# Mutations in an antibody Fv against UPF0102 protein CLFO_22760

The target was UPF0102 protein CLFO_22760, from Eubacteriales: MKKKTGHYGEQLSRKYFINKGYLILNSNYRTRLGEIDIIAQKDDTIIFVEVKTRKTMTFGLAREAVNYKKQVTLIKLAEQYIQYKKLKNMNFRFDVMEVQWNENKNQYEINHIENAF

The starting antibody Fv, numbered sequentially along each chain, was: VH: EVQLQESGPSLVKPSQTLSLTCSVTGDSISSVLWSWIRKFPGNKLEYMGYIPPLVNPKYHPSLKSRISITRDTSKNQYYLQLNSVTTEDTATYYCARDEDYYWGQGTSVTVSS VL: DIVLTQSPATLSVTPGDSVSLSCRASQSVSDDLHWYQQKSHESPRLLIKYASESLSGIPSRFSGSGSGTDFTLSINSVETEDFGMYFCQQVQYFPPTFGGGTKLEIK

Folding the sequences together gives this model.
Amino acid sequence: MKKKTGHYGEQLSRKYFINKGYLILNSNYRTRLGEIDIIAQKDDTIIFVEVKTRKTMTFGLAREAVNYKKQVTLIKLAEQYIQYKKLKNMNFRFDVMEVQWNENKNQYEINHIENAF
Amino acid sequence: EVQLQESGPSLVKPSQTLSLTCSVTGDSISSVLWSWIRKFPGNKLEYMGYIPPLVNPKYHPSLKSRISITRDTSKNQYYLQLNSVTTEDTATYYCARDEDYYWGQGTSVTVSS
Amino acid sequence: DIVLTQSPATLSVTPGDSVSLSCRASQSVSDDLHWYQQKSHESPRLLIKYASESLSGIPSRFSGSGSGTDFTLSINSVETEDFGMYFCQQVQYFPPTFGGGTKLEIK
Repeated sequence: MKKKTGHYGEQLSRKYFINKGYLILNSNYRTRLGEIDIIAQKDDTIIFVEVKTRKTMTFGLAREAVNYKKQVTLIKLAEQYIQYKKLKNMNFRFDVMEVQWNENKNQYEINHIENAF
Repeated sequence: EVQLQESGPSLVKPSQTLSLTCSVTGDSISSVLWSWIRKFPGNKLEYMGYIPPLVNPKYHPSLKSRISITRDTSKNQYYLQLNSVTTEDTATYYCARDEDYYWGQGTSVTVSS
Repeated sequence: DIVLTQSPATLSVTPGDSVSLSCRASQSVSDDLHWYQQKSHESPRLLIKYASESLSGIPSRFSGSGSGTDFTLSINSVETEDFGMYFCQQVQYFPPTFGGGTKLEIK
């Protein structure tokens, strides 16, 4: 159940970024440390994105949506990606996409939080 | 083989700025997370903040208005600056590699007139 | 801030005894809890990470258990080198917070 909801939230998030002019570099980038849901690029900026799919009608604060342990893990994963791709002279950013089912409207709502941590 | 060593003054007057240096050998400070932690008289430990790669430092909310953590990768050092100190800032200060066993020896700082 | 309450504050034992130290969190921190030992005039030493993960170089007599809000550090057959302070630390939420400590001392 959460797996299906999370998958759809990630699909919506990728579409969102494509519509905003981002190039999707990777989806579900995995190492032994864990996974980055979306890696995207616009100009000289690469963003590492955590997608949070929620069943409740309320959006949380950006920093509270990704706890400290997850933030540290994402930073380590991003370092691995940067080394793997040998990226230089780029700006890096960590974003959160909050994707929440709105039962009243029978649709998902998206909140993009830039520089979430 | 990773070693951390704190250095700086042992005595600071109230209202002044406390400045500490952590010198790191056996690892590069340009990767992983590096933190400052202090231990008050009475054995209370407080995580002050950390400096990660790629993004800005993060600080304990109670210190946010007067703390700064910075680094110099060419010297493999990172720094703590705590402004407007009071006697309540008297503590042993540790630098540490986050979530690991690599803590410095600690440096005792007394804030007193 | 997540409050960690350690009990007992002091535990007096004889070498060879087996003991359990408690850490209780004010809200769930899943498995994101570490245990440290600090002896006099030394820096803290990580004993157990993520509630129960053992570490290279740490004697096997140390083990951790628990999740959520209730955590235990167990020391099977305390040795004289084990006396000192023990702290728990949660690392799920920022700021990471520490318990008040348990002093393990000789009876």

Every complex described here was modeled and every binding outcome predicted from those models, with nothing measured.

1. The first candidate carried heavy-chain L33Y, in CDR-H1, and it ranked worse than the starting design. The leucine had rested against V72, on a target helix. With tyrosine there, the antibody could not be placed reliably on the target, so we had no new contacts to inspect. Perhaps the larger, more polar ring fitted poorly with the surrounding loops as they then stood. The starting design remained the incumbent, our best so far.

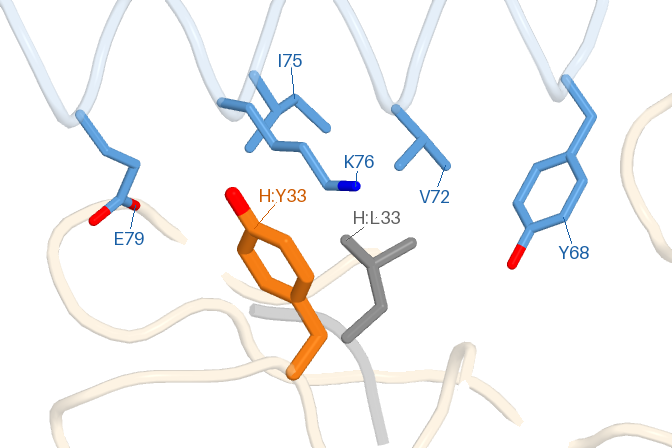
Heavy-chain L33Y is shown with target Y68, V72, I75, K76 and E79, with the old side chain gray, the new one orange and target residues blue. Dashes in these pictures mark polar contacts in a single prediction; the text follows the consensus of the predictions, so the two can differ.

2. Next came heavy-chain K58L, in CDR-H2, and the predicted effect was negative. The lysine had formed a hydrogen bond with target Q71, which a leucine side chain cannot do. Losing that bond may have mattered in this version of the antibody, although the candidate's model was too uncertain to confirm it.

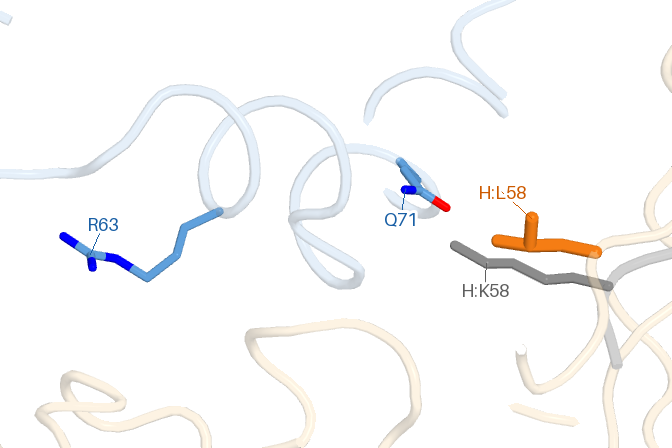
Heavy-chain K58L is shown beside target R63 and Q71.

3. Light-chain Q92H, in CDR-L3, was predicted to be harmless, ranking about level with the incumbent. Like glutamine, histidine lay against target N67 and made a backbone-to-backbone hydrogen bond with target Y68. Such a bond needs no particular side chain, which probably explains the tolerance. Neighboring light-chain Y93 lost its contact with target N67, and the mutation was not kept.

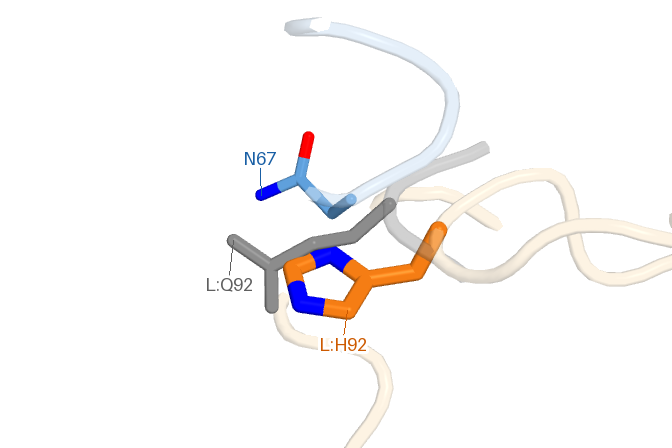
Light-chain Q92H appears next to target N67.

4. This candidate combined heavy-chain S30T, L54V and K58Y with light-chain Y93Q, and the net predicted effect was neutral. Heavy-chain position 30 lost a faint contact with target E79. The smaller heavy-chain V54 kept target E79 and I82, let go of target A78 and F92, and added a backbone hydrogen bond to E79. Heavy-chain Y58 leaned on target F117 in place of the bond to target Q71, while light-chain Q93 left target N67 and only grazed target A65 and Y68. Elsewhere, heavy-chain V55 gained a backbone bond to target E79, and heavy-chain Y50 replaced P53 against target I75. Gains and losses may have canceled, and the incumbent stayed.

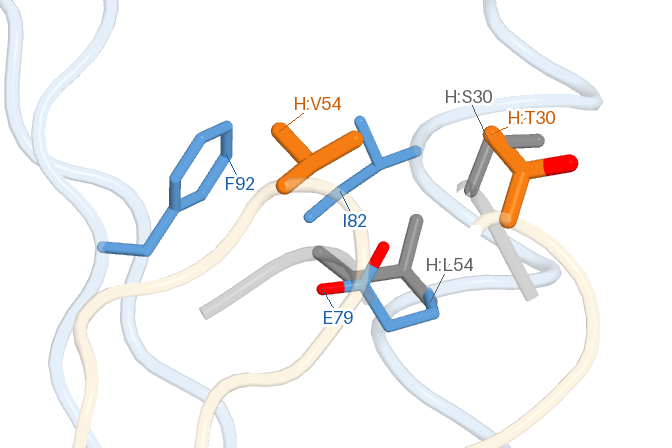
Heavy-chain L54V and S30T are shown with target E79, I82 and F92, with the old binder laid onto the new pose.

5. Light-chain Y50W, in CDR-L2, was computed to be unfavorable. The tyrosine had lain against target K69, whose long hydrocarbon stem can suit an aromatic face. Tryptophan is also aromatic, but it is bulkier and lacks the hydroxyl. No dependable arrangement of the complex emerged, so the contacts could not tell us which difference mattered.

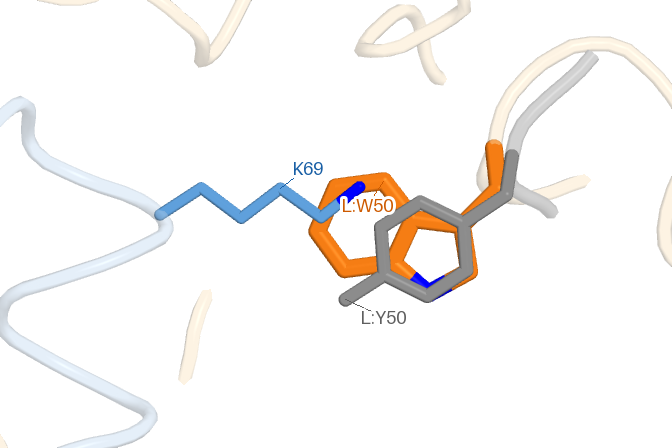
Light-chain Y50W is drawn alongside target K69.

6. Heavy-chain L33Q was predicted to diminish binding. It put a polar amide where leucine had made a hydrophobic contact with target V72, and the antibody's placement became uncertain. A plausible reading is that glutamine gave up that greasy contact without finding a polar partner in return.

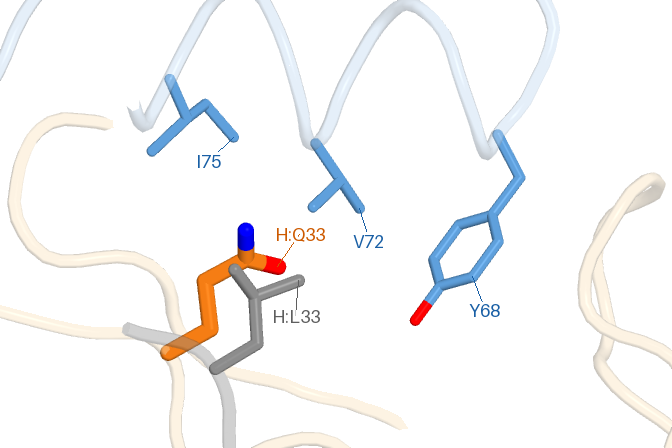
Heavy-chain L33Q is shown among target Y68, V72 and I75.

7. With heavy-chain K58N, the candidate ranked worse than the incumbent. Asparagine can form hydrogen bonds, but it is shorter than lysine and uncharged, so it may have failed to reach target Q71. There was no trustworthy model in which to check this. Polarity alone did not appear sufficient to replace the lysine.

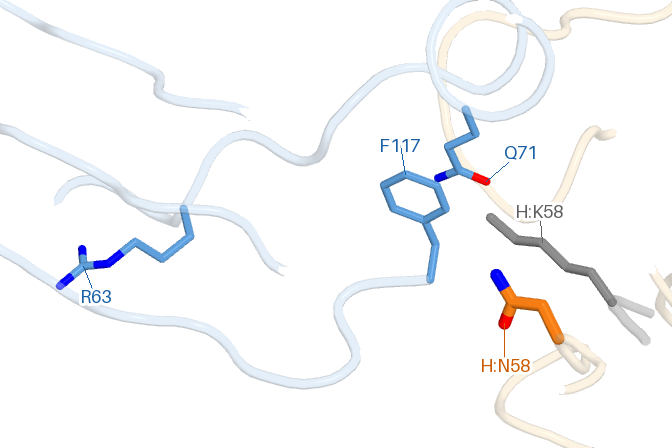
Heavy-chain K58N appears with target R63, Q71 and F117.

8. Heavy-chain S31Y, P53M and D98F arrived together with light-chain Q92D, and the predicted effect was strongly negative. In the incumbent, heavy-chain S31 had brushed target E79, heavy-chain P53 had sat against target I75 and E79, and heavy-chain D98 had hydrogen-bonded to target Y68. Light-chain Q92 had contacted target N67 and the Y68 backbone. The candidate found no convincing position on the target. Phenylalanine cannot reproduce aspartate's side-chain hydrogen bond, which makes D98F a suspect, but the blame could not be assigned to any one mutation.

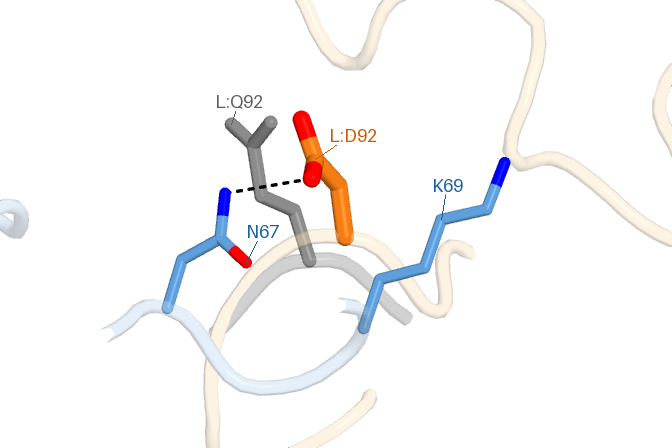
Light-chain Q92D is shown near target N67 and K69.

9. The next candidate joined heavy-chain L33Y, P53I and E99D with light-chain Y93L, and it was predicted to boost binding. Where leucine had met target V72, heavy-chain Y33 now lay along target I75, K76 and E79 and hydrogen-bonded to E79. The backbone of heavy-chain I53, L54 and V55 also bonded to that glutamate. Proline has no backbone NH, so replacing it plausibly helped the loop cradle the carboxylate. Heavy-chain D99 turned a marginal contact with target K76 into a salt bridge, and light-chain L93 stayed against target N67. Some contacts disappeared, including heavy-chain K58's bond to target Q71. Notice that L33Y had been unfavorable alone, so its value apparently depended on its companions. The whole set was carried forward in the new incumbent.

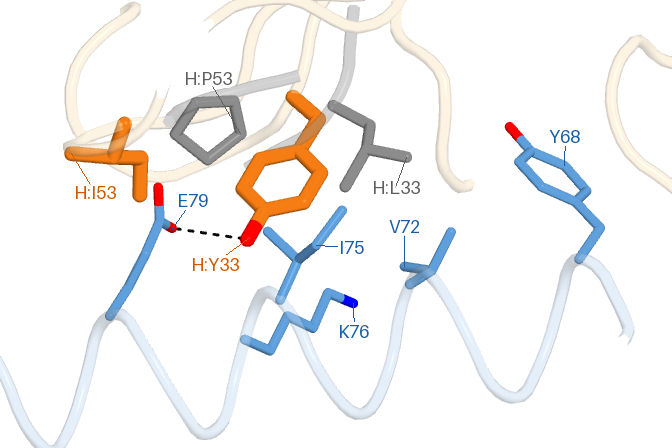
Heavy-chain L33Y and P53I are shown with target Y68, V72, I75, K76 and E79.

10. Heavy-chain V55H, in CDR-H2, ranked far worse than this new incumbent. Besides its backbone bond to target E79, the valine had nestled against that residue and against F92 and F94 on a target strand. A polar imidazole probably suited this largely hydrophobic patch poorly, though the resulting complex was too uncertain to show how.

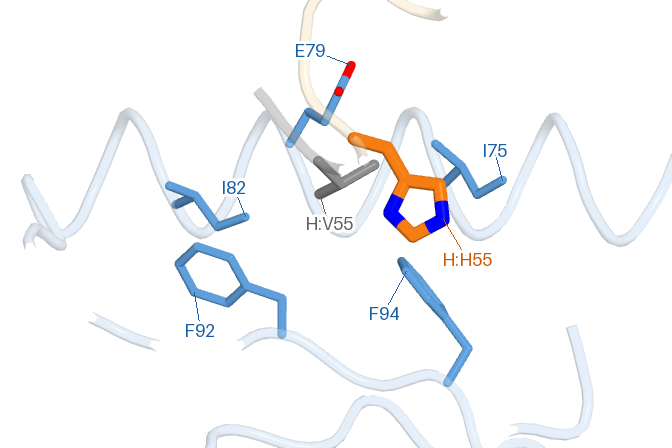
Heavy-chain V55H, laid onto the earlier design's pose, is shown with target I75, E79, I82, F92 and F94.

11. Light-chain V91Y, in CDR-L3, was predicted to be very harmful. The compact valine had sat against target Y68, which was surrounded by residues from both antibody chains. Another large ring may have crowded the space that Y68 occupied. That remained an inference, since the candidate could not be positioned with confidence.

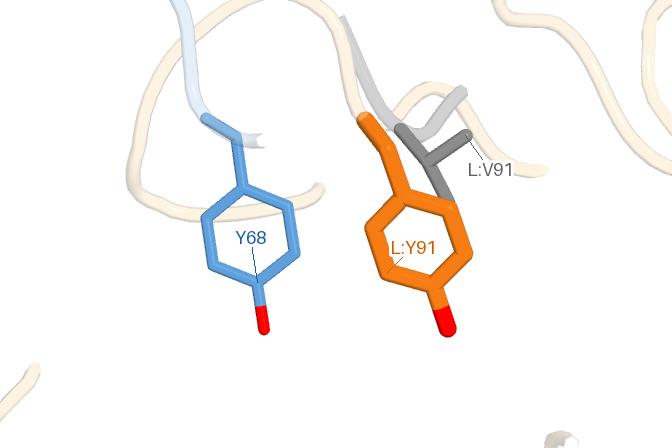
Light-chain V91Y is drawn beside target Y68.

12. For heavy-chain Y50I, in CDR-H2, the result was computed to be strongly unfavorable. The tyrosine had pressed against target Y68, whereas isoleucine scarcely reached it. Heavy-chain D98 also lost its hydrogen bond to Y68, and heavy-chain K58 lost the contacts it had by then made with target I75 and F117. The broad aromatic side chain seemed to support the seating of this whole region.

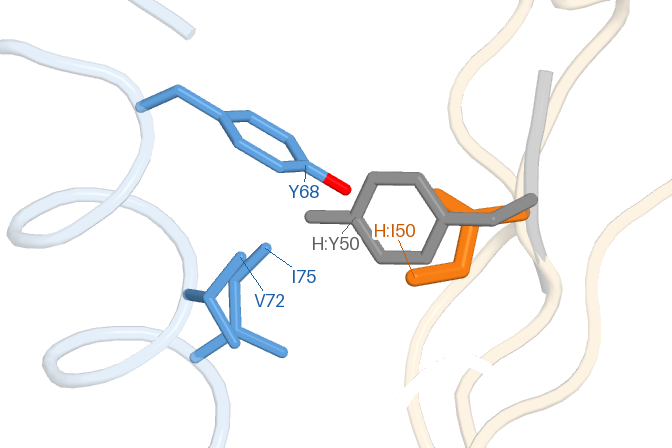
Heavy-chain Y50I appears with target Y68, V72 and I75.

13. Light-chain P96L, in CDR-L3, was predicted to be helpful. Both proline and leucine touched target Y68, and the hydrogen bond from heavy-chain framework residue Y47 to Y68 was lost, so the contacts did not explain the gain. Possibly the larger, more flexible leucine fitted the ring more closely. This candidate became the incumbent.

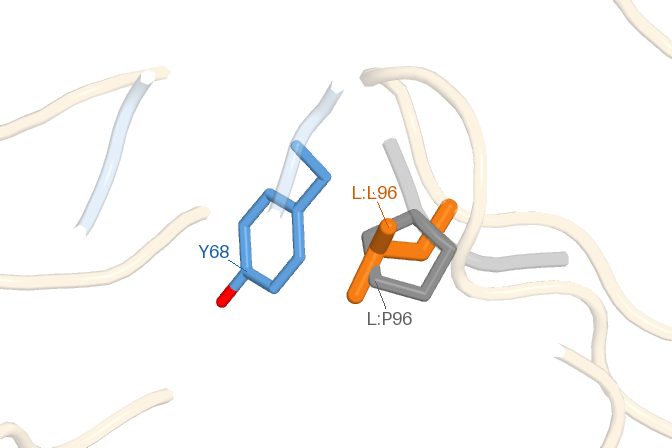
Light-chain P96L is shown next to target Y68.

14. The predicted effect of heavy-chain D98N, in CDR-H3, was positive. Aspartate and asparagine each hydrogen-bonded to target Y68, so again the contacts offered no explanation. Chemically, the mutation preserved size while removing a charge, and a neutral amide may have been less costly to shield from water at the interface. It was carried forward into the incumbent.

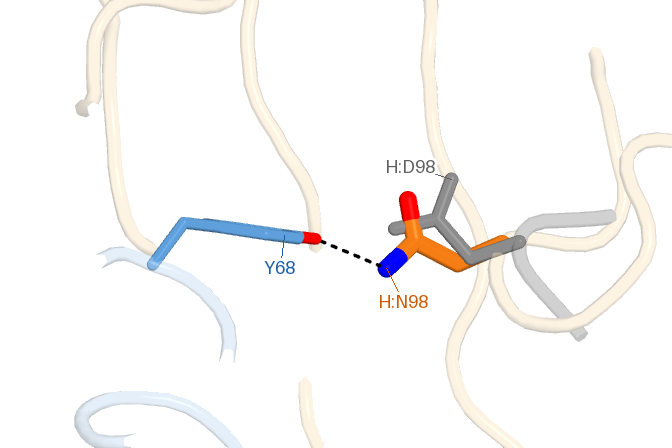
Heavy-chain D98N is drawn with target Y68.

15. Heavy-chain V55I ranked about the same as the incumbent. Isoleucine kept the backbone bond to target E79 and the contacts with target E79, F92 and F94, and it also reached target I75. The site seemed to accept a slightly larger branched hydrophobic residue far more readily than histidine. The added contact brought no clear predicted benefit, so valine stayed.

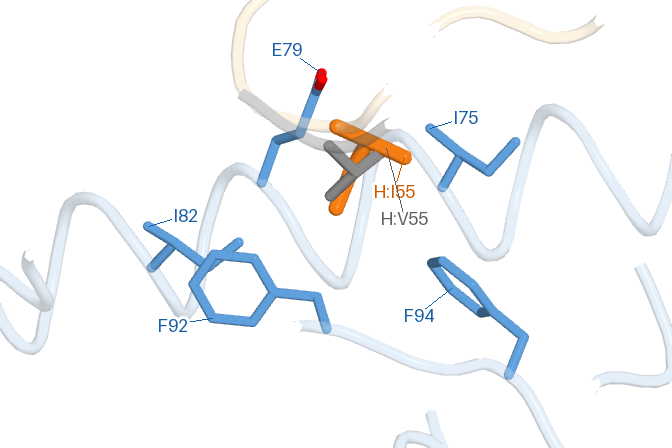
Heavy-chain V55I is shown among target I75, E79, I82, F92 and F94.

16. Heavy-chain D99W, in CDR-H3, was predicted to diminish binding. By this stage the aspartate only skimmed target K76, while the tryptophan made a hydrogen bond to target Y68. Those contacts did not account for the decline. Losing a negative charge near the lysine, or accommodating a bulky ring, might have outweighed the new bond, and the aspartate was retained.

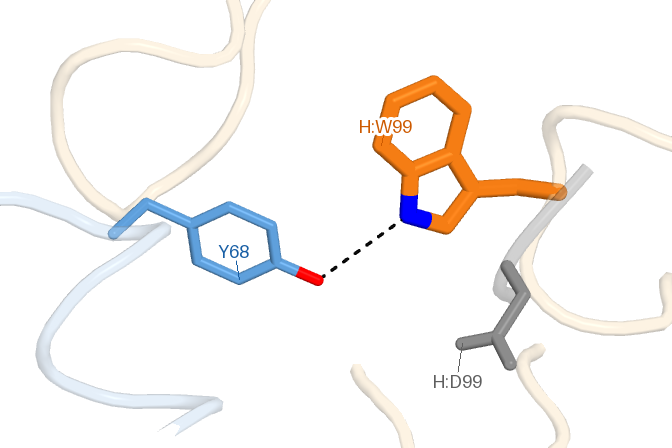
Heavy-chain D99W is shown with target Y68, with the old binder laid onto the new pose.

17. Heavy-chain K58L was tried again, now on the current incumbent, and was predicted to be harmless, with no clear gain. The lysine had lain against target I75 and F117 and hydrogen-bonded to the F117 backbone. Leucine lost the bond but kept both contacts and added target Q71, while heavy-chain Y50 gained a hydrogen bond to target Q71 and contact with target I75. Such compensation may explain why a mutation that was unfavorable in candidate 2 was tolerated here. The incumbent kept its lysine.

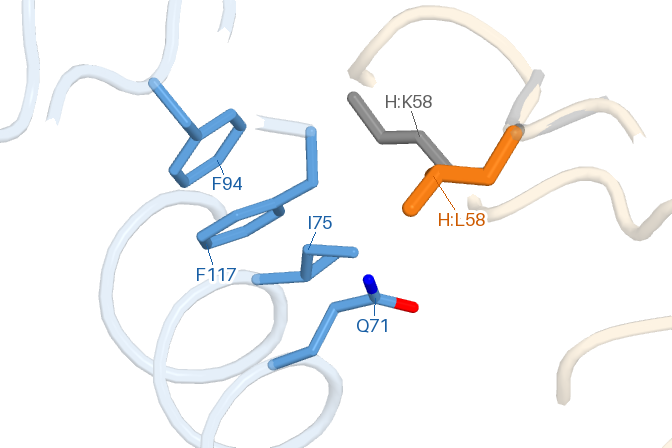
Heavy-chain K58L appears with target Q71, I75, F94 and F117.

The best design overall was candidate 14, carrying heavy-chain L33Y, P53I, D98N and E99D with light-chain Y93L and P96L. It ranked far better than the starting design, and its interface was predicted with confidence.

Its sequence was: VH: EVQLQESGPSLVKPSQTLSLTCSVTGDSISSVYWSWIRKFPGNKLEYMGYIPILVNPKYHPSLKSRISITRDTSKNQYYLQLNSVTTEDTATYYCARNDDYYWGQGTSVTVSS VL: DIVLTQSPATLSVTPGDSVSLSCRASQSVSDDLHWYQQKSHESPRLLIKYASESLSGIPSRFSGSGSGTDFTLSINSVETEDFGMYFCQQVQLFPLTFGGGTKLEIK

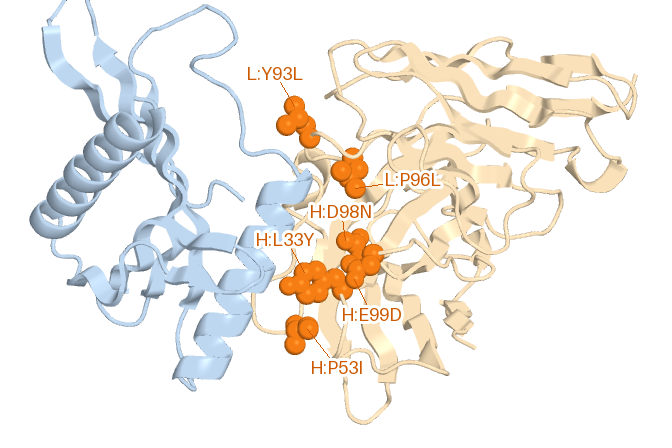
The whole final complex is shown with the target pale blue, the binder pale orange and the side chains that differ from the start as orange spheres.

So what did this target want from a binder? First, the predictions favored a close-fitting enclosure for target Y68. Heavy-chain Y50 and light-chain F94 and L96 supplied aromatic and aliphatic walls, while heavy-chain N98 and the backbone of light-chain Q92 supplied hydrogen bonds. The preferred choices were an aromatic ring at heavy-chain 50, a neutral amide at heavy-chain 98, leucine at light-chain 96 and a compact residue at light-chain 91.

Second, they favored engaging the target helix around E79, with tyrosine at heavy-chain 33 and backbone hydrogen bonds from heavy-chain 53 to 55. That arrangement came from a group of mutations that included replacing the proline at heavy-chain 53, and the tyrosine alone was unfavorable. Hydrophobic contacts surrounded it: heavy-chain P52 met target I75, heavy-chain L54 met target I82, and valine or isoleucine at heavy-chain 55 met target F92 and F94. Lysine was the dependable choice at heavy-chain 58, with leucine tolerated only in the later interface.

Finally, the predictions argued most strongly against histidine at heavy-chain 55, tyrosine at light-chain 91 and isoleucine at heavy-chain 50. They also disfavored glutamine at heavy-chain 33, asparagine at heavy-chain 58, and tryptophan at heavy-chain 99 or light-chain 50, each in the design where it was tried.